# Minibinder mutations against a DUF1476 domain-containing protein

Target, a DUF1476 domain-containing protein from Lichenibacterium: MTTFDDRERAFENLFAHDQDLAFRAQARRNRDIGLWAAGQLGQSGEAADLYASQVLMASVEKGGTEAVIAKVREDLARHGVAVSDHQIRHRMDEMLASAIDHVKHD

Starting minibinder: DNEWVLIAKKARVVTVDFDDIEFYLIGFFDEDNKLVAQAVMDKDGNIYMYIDGEKYLVEVIRDDDGNYYARIIN

The two are predicted to dock like this:
């Protein structure tokens, strides 16, 4: 249990860290969904890494999360893998929770 | 030659590096800790940004006051 002054300082630091934490966690989530999708596309090694890089590129577009979902869905559909936006979003939500955990304890 | 555009005023920069992917995500945060710009950088140092939904290769500079500017190269 921290003192009142320590509590206020911790709260201020948490707010600043929340922005950085969210940014880092979202980046990790986007890499992870890209690697998962690369696996569904039959890719491994450098090919999978390249695909994940392309997904990361999509993530910085306006509407980043939606751009990532659309790219993954369309790429998988072209490869004969039918996955809905809901299924992709659900997977990304799980990955985000794991990514937040990772960034907090790293 | 394209014009220099202010992308972030008095910004703090956060870079996300992934060991298994040679691709860097760059976030620009203003003094209110709001994310005001993003870029990606590849392993060769090429920096890309989306402007109006289109991906562009850009050059980024920082002035003495911490302001960042970008110019489309291609």
């Amino acid at each position: 249990m921290t003192t009142f002054d320590d509590r206020e300082r911790a709260f201020e630091n948490l707010f600043a860290h929340d922005q950085d934490l969210a940014f880092r966690a979202q980046a990790r989530r986007n890499r992870d969904i890209g690697l998962w999708a690369a696996g569904q596309l039959g890719q491994s090694g450098e090919a999978a890494d390249l695909y994940a890089s392309q997904v990361l590129m999509a993530s910085v577009e306006k509407g980043g999360t939606e751009a990532v979902i659309a790219k993954v869905r369309e790429d998988l559909a072209r490869h004969g893998v039918a996955v809905s936006d809901h299924q992709i979003r659900h997977r990304m939500d799980e990955m985000l929770a794991s990514a937040i955990d990772h960034v907090k304890h790293d | 030659d394209n014009e220099w555009v202010l992308i972030a005023k008095k910004a703090r920069v956060v870079t996300v590096d992934f060991d298994d992917i040679e691709f860097y995500l760059i976030g620009f945060f203003d003094e209110d800790n709001k994310l005001v710009a993003q870029a990606v950088m590849d392993k060769d140092g090429n920096i890309y940004m989306y402007i109006d939904g289109e991906k562009y290769l850009v050059e980024v500079i920082r002035d003495d006051d911490g302001n960042y500017y970008a110019r489309i190269i291609n």

All structures and binding outcomes here were computed, and none was tested experimentally.

## Strand 2 and strand 5

Trial 1 was Val14→Thr, and the bottom line was far poorer predicted binding. Binder Val14, in strand 2, had rested against target Phe23, whereas the mutant could not be placed with confidence. Threonine is about valine's size, so its hydroxyl was probably unwelcome beside the aromatic ring.

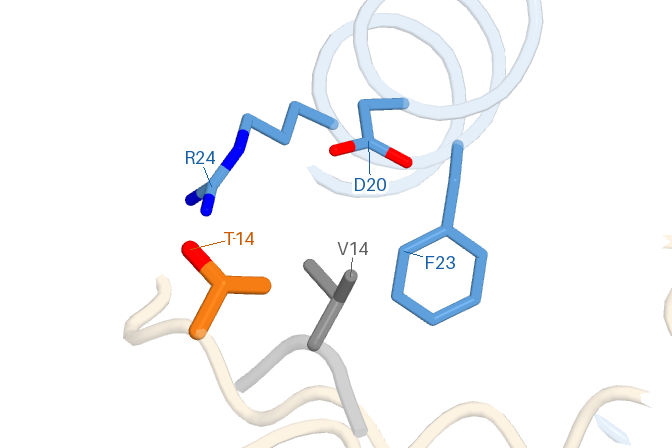
Val14→Thr laid onto the earlier pose, with the old side chain gray, the new one orange, and target Asp20, Phe23 and Arg24 blue. Here and below, any dashes link polar atoms that lie close in one sampled model; some don't hold up in repeat predictions, and the text doesn't count them.

As a result of Arg12→Ala in trial 2, predicted affinity fell. A salt bridge from strand 2 to target Asp20 became simple packing. The binder shifted, meeting target Phe15 while its Val16 left target Phe23, Arg24 and Ala27.

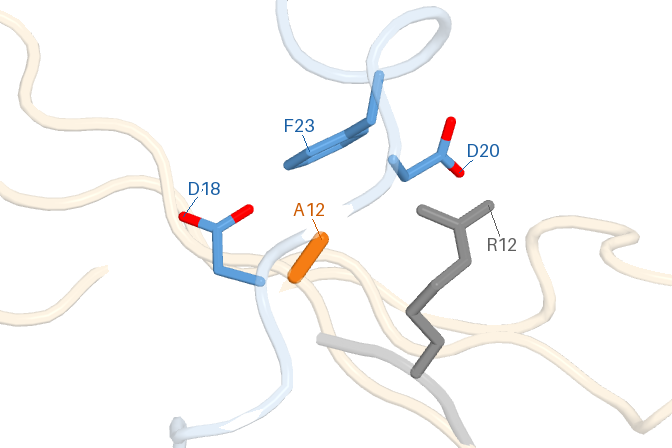
Arg12→Ala with target Asp18, Asp20 and Phe23, the old binder laid onto the new pose.

In trial 3, Tyr50→Phe rendered the binder stickier in the model and entered the baseline. Both rings reached from strand 5 to target Met57, Val60 and Glu61, so dropping the hydroxyl may have suited this largely nonpolar patch. Binder Val14 also gained target Asp20, while binder Tyr48 and Lys55 left Met57.

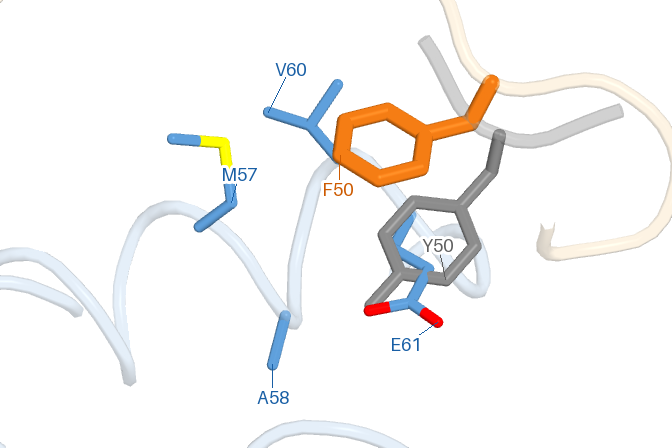
Tyr50→Phe with target Met57, Val60 and Glu61.

Trial 4, Arg12→Lys, left predicted binding essentially unaffected, and arginine stayed. Lysine held no steady target contact, so the salt bridge to target Asp20 appeared dispensable. Given alanine's result, length or positive charge may have mattered more than that pairing.

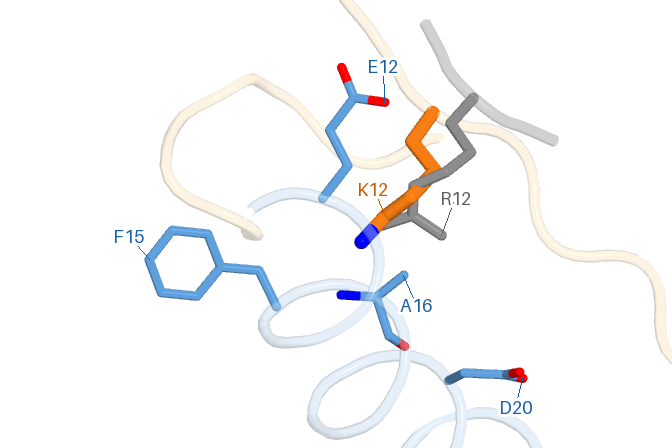
Arg12→Lys with target Glu12, Phe15, Ala16 and Asp20.

## The central strands and their loops

With Leu35→Phe in trial 5, much predicted affinity was lost. Either loop residue touched target Phe23, but the pose moved and binder Val16 lost target Phe23 and Arg24. The larger ring probably crowded the site, and a new salt bridge from binder Asp17 to target Arg28 did not compensate.

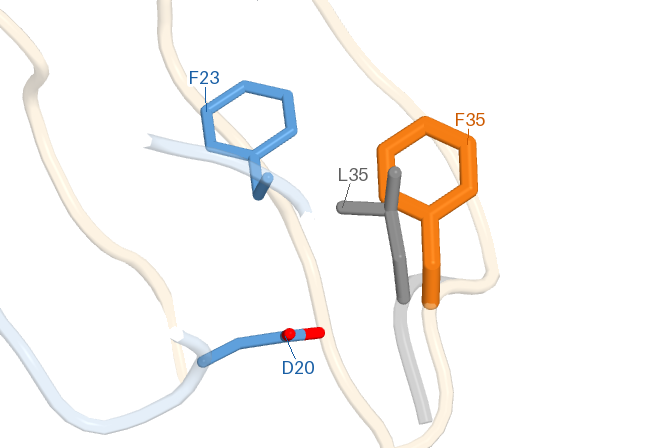
Leu35→Phe with target Asp20 and Phe23, the old binder laid onto the new pose.

In trial 6, Tyr24→Glu made the modelled binder stickier and joined Phe50 in the baseline. Neither residue at this strand 3 position steadily touched the target. Binder Arg12 picked up target Ala16, but the contacts did not clearly explain the gain.

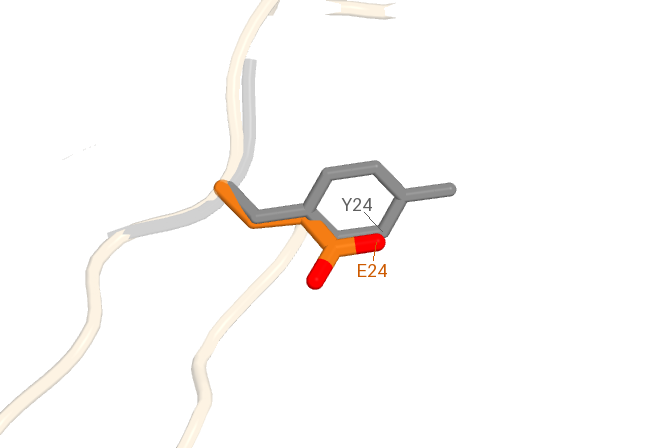
Tyr24→Glu, with no target residue close enough to draw.

The verdict on trial 7, Glu22→Gln, was far poorer predicted binding. The loop glutamate had only grazed target Leu50 and Ser53, and glutamine made no lasting contact. Binder Arg12, Val14 and Val16 each lost a partner, suggesting that the charge had supported the fit indirectly.

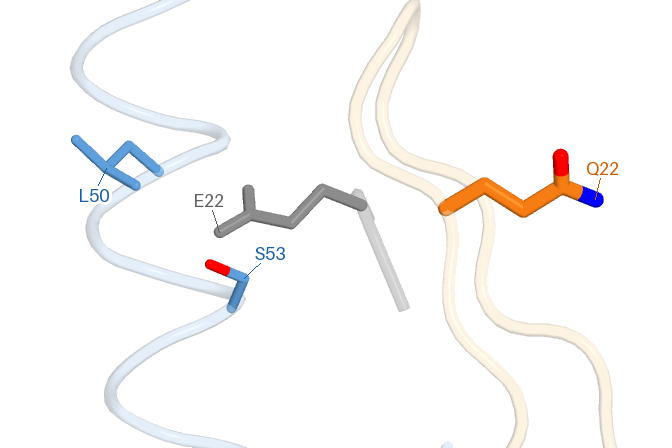
Glu22→Gln with target Leu50 and Ser53.

With Val40→Ile in trial 8, predicted affinity was neither gained nor lost, and valine stayed. Both strand 4 residues lay against target Met57 and Val60, which apparently accommodated the extra carbon without benefit.

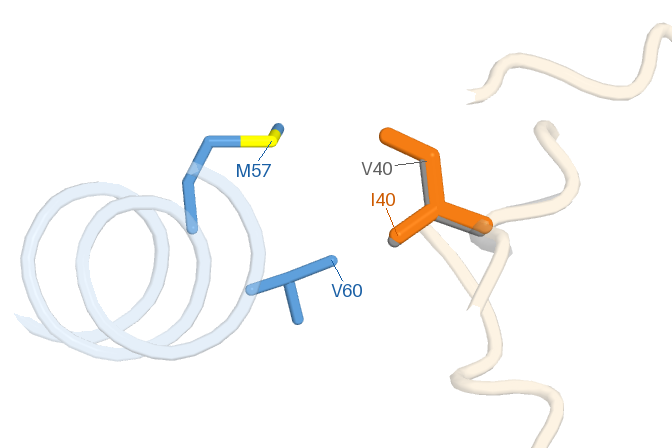
Val40→Ile with target Met57 and Val60.

In trial 9, Ile21→Gln left the binder far less sticky in the prediction. The loop isoleucine had nestled among target Arg31, Ala52, Ser53 and Leu56, and no reliable pose emerged without it. A polar amide was probably a poor substitute for that branched hydrocarbon.

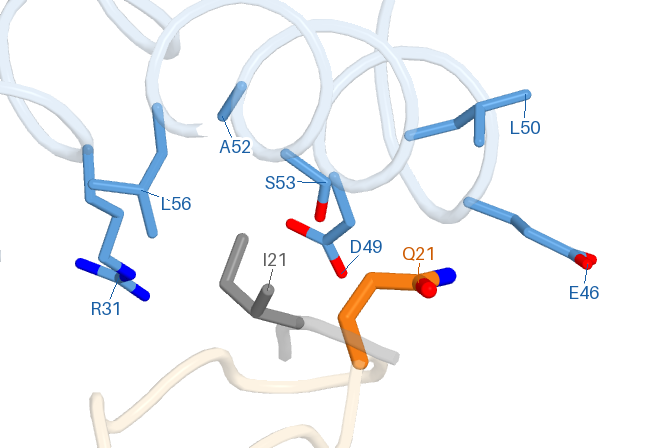
Ile21→Gln with target Arg31, Ala52, Ser53 and Leu56.

Trial 10, Gln38→Lys, left predicted binding about the same and was not kept. On strand 4, glutamine had skimmed target Phe23 and Val60, and lysine likewise skimmed Ser59 and Val60. Such a marginal position seemed able to tolerate charge. A new backbone hydrogen bond from binder Thr15 to target Arg24 brought no net gain.

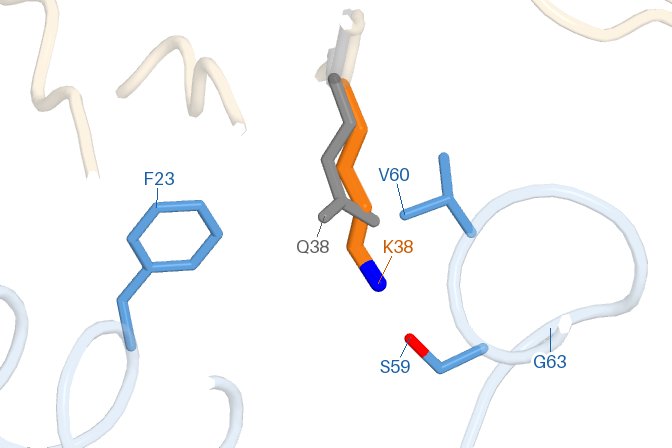
Gln38→Lys with target Phe23, Ser59 and Val60.

As a result of Phe18→Gln in trial 11, predicted affinity dropped steeply. The loop's ring had covered target Ala27, Arg28, Arg31 and Leu56. Glutamine found no stable partner, the pose shifted, and binder Val16 left target Phe23. Arginines offer hydrocarbon stems as well as charge, which may explain why a ring suited this patch.

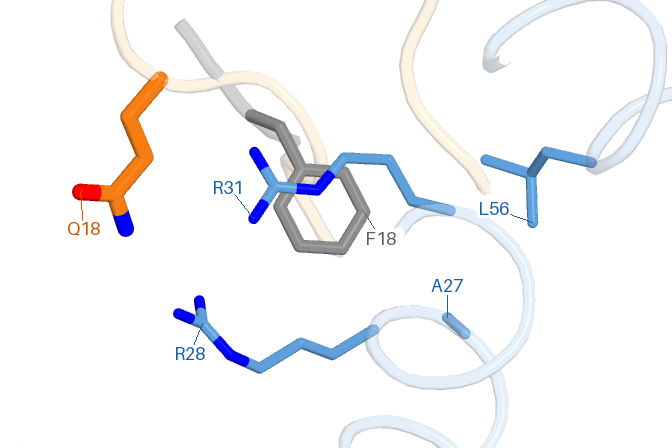
Phe18→Gln with target Ala27, Arg28, Arg31 and Leu56.

In trial 12, Phe29→Trp rendered the modelled binder much less sticky. The strand 3 ring kept target Phe23 and added Gln19, but binder Asn33 lost target Ala16. The bulkier indole may have disturbed nearby packing, though the contact changes were small for so large a loss.

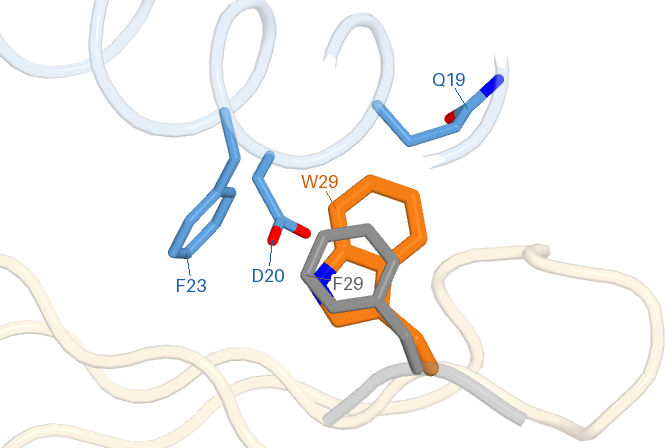
Phe29→Trp with target Gln19, Asp20 and Phe23.

The bottom line on trial 13, Ile21→Lys, was far poorer predicted binding. Lysine kept none of isoleucine's contacts with target Arg31, Ala52, Ser53 and Leu56. Binder Phe18 also lost target Arg28, and binder Leu25 traded target Ala27 and Leu56 for Phe23. Like glutamine, lysine pointed to a need for nonpolar packing here.

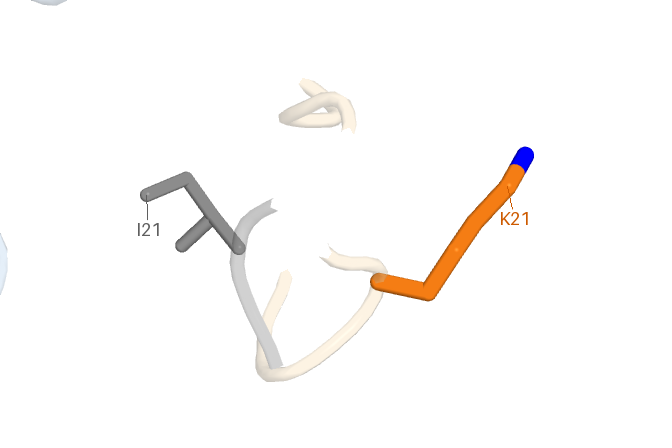
Ile21→Lys, the old binder laid onto the new pose, with no target residue close enough to draw.

## Strand 5, the outer loops and strand 3

With Phe50→Tyr in trial 14, predicted affinity was lost. The ring still met target Met57, Val60 and Glu61, while binder Leu25 lost target Ala27. This reversal supported the preference for phenylalanine seen in trial 3, now with binder Glu24 present.

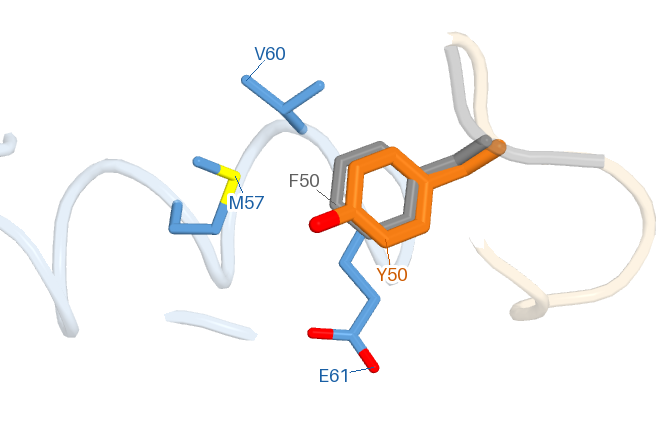
Phe50→Tyr with target Met57, Val60 and Glu61.

In trial 15, Asp32→Asn made the binder no more or less sticky in the model, and aspartate stayed. Both loop residues merely brushed target Phe15, so the charge seemed unimportant. Binder Thr15 gained a backbone hydrogen bond to target Arg24, and binder Arg12 left target Ala16.

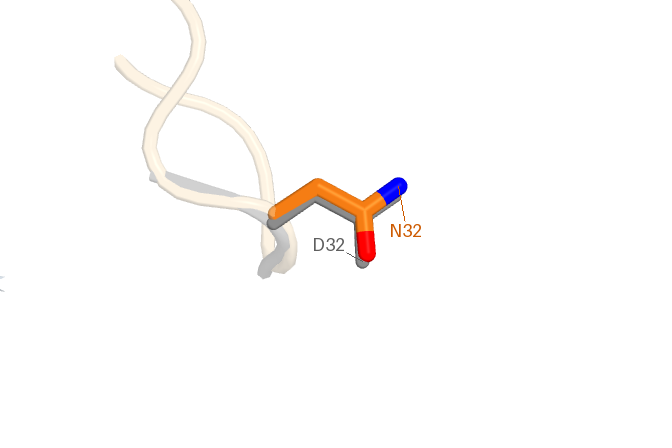
Asp32→Asn, with no target residue close enough to draw.

Trial 16, Gly53→Ile, gave far poorer predicted binding. Glycine had only lightly touched target Glu61, yet the mutant had no dependable pose. The loop may have needed glycine's unusual backbone angles or lacked room for a branched side chain.

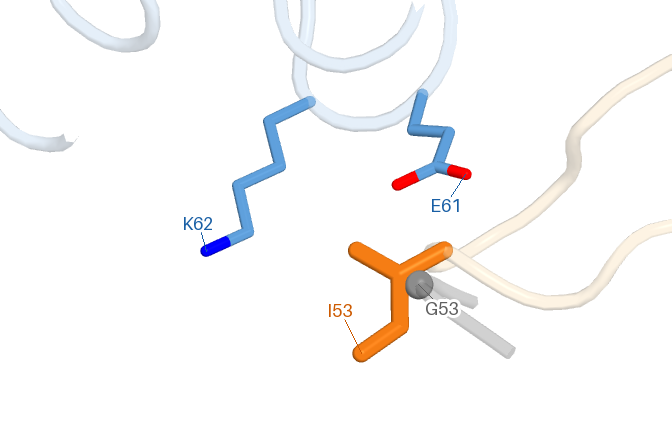
Gly53→Ile with target Glu61 and Lys62.

As a result of Leu25→Asp in trial 17, predicted affinity declined. Leucine on strand 3 had spanned target Ala27 and Leu56, whereas aspartate met Phe23 and Ala27. Placing a charge against these nonpolar residues was probably costly, even though binder Gln38 gained target Val60.

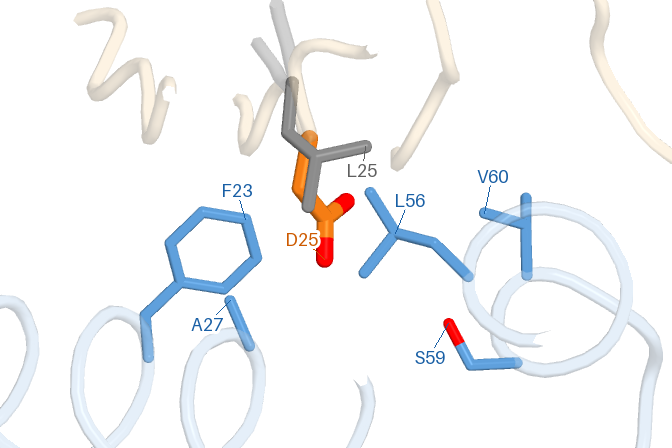
Leu25→Asp with target Phe23, Ala27 and Leu56.

## The whole interface

The best design carried Tyr50→Phe and Tyr24→Glu. Its interface was modelled with confidence, and its predicted binding was far better than that of the start.

Final sequence: DNEWVLIAKKARVVTVDFDDIEFELIGFFDEDNKLVAQAVMDKDGNIYMFIDGEKYLVEVIRDDDGNYYARIIN

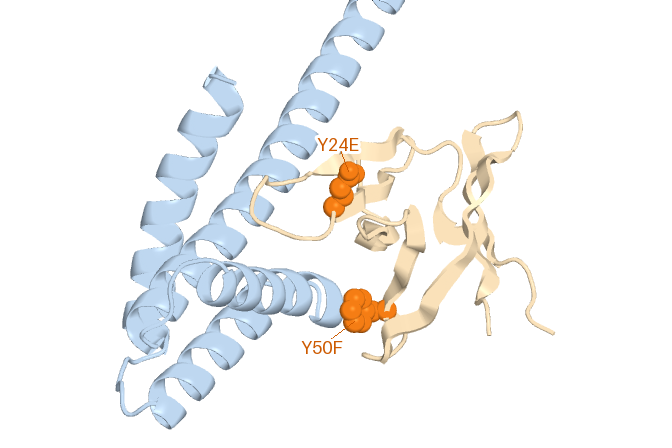
The final complex, with the target pale blue, the binder pale orange, and the mutated Glu24 and Phe50 side chains as orange spheres.

The predictions favored closely fitted nonpolar side chains along the target's helices. Binder Val14, Val16, Phe29 and Leu35 surrounded target Phe23. Binder Phe18, Ile21, Phe23 and Leu25 gathered around target Leu56, while binder Val40 and Phe50 covered target Met57 and Val60. Binder position 40 accepted valine or isoleucine, and position 50 preferred phenylalanine to tyrosine.

Salt bridges joined binder Arg12 to target Asp20 and binder Asp20 to target Arg31, although lysine served about as well at position 12. The predictions also favored binder Glu22, Glu24 and Gly53 despite little direct contact. They argued against polar or charged replacements at binder positions 14, 18, 21 and 25, and against larger side chains at 29, 35 and 53.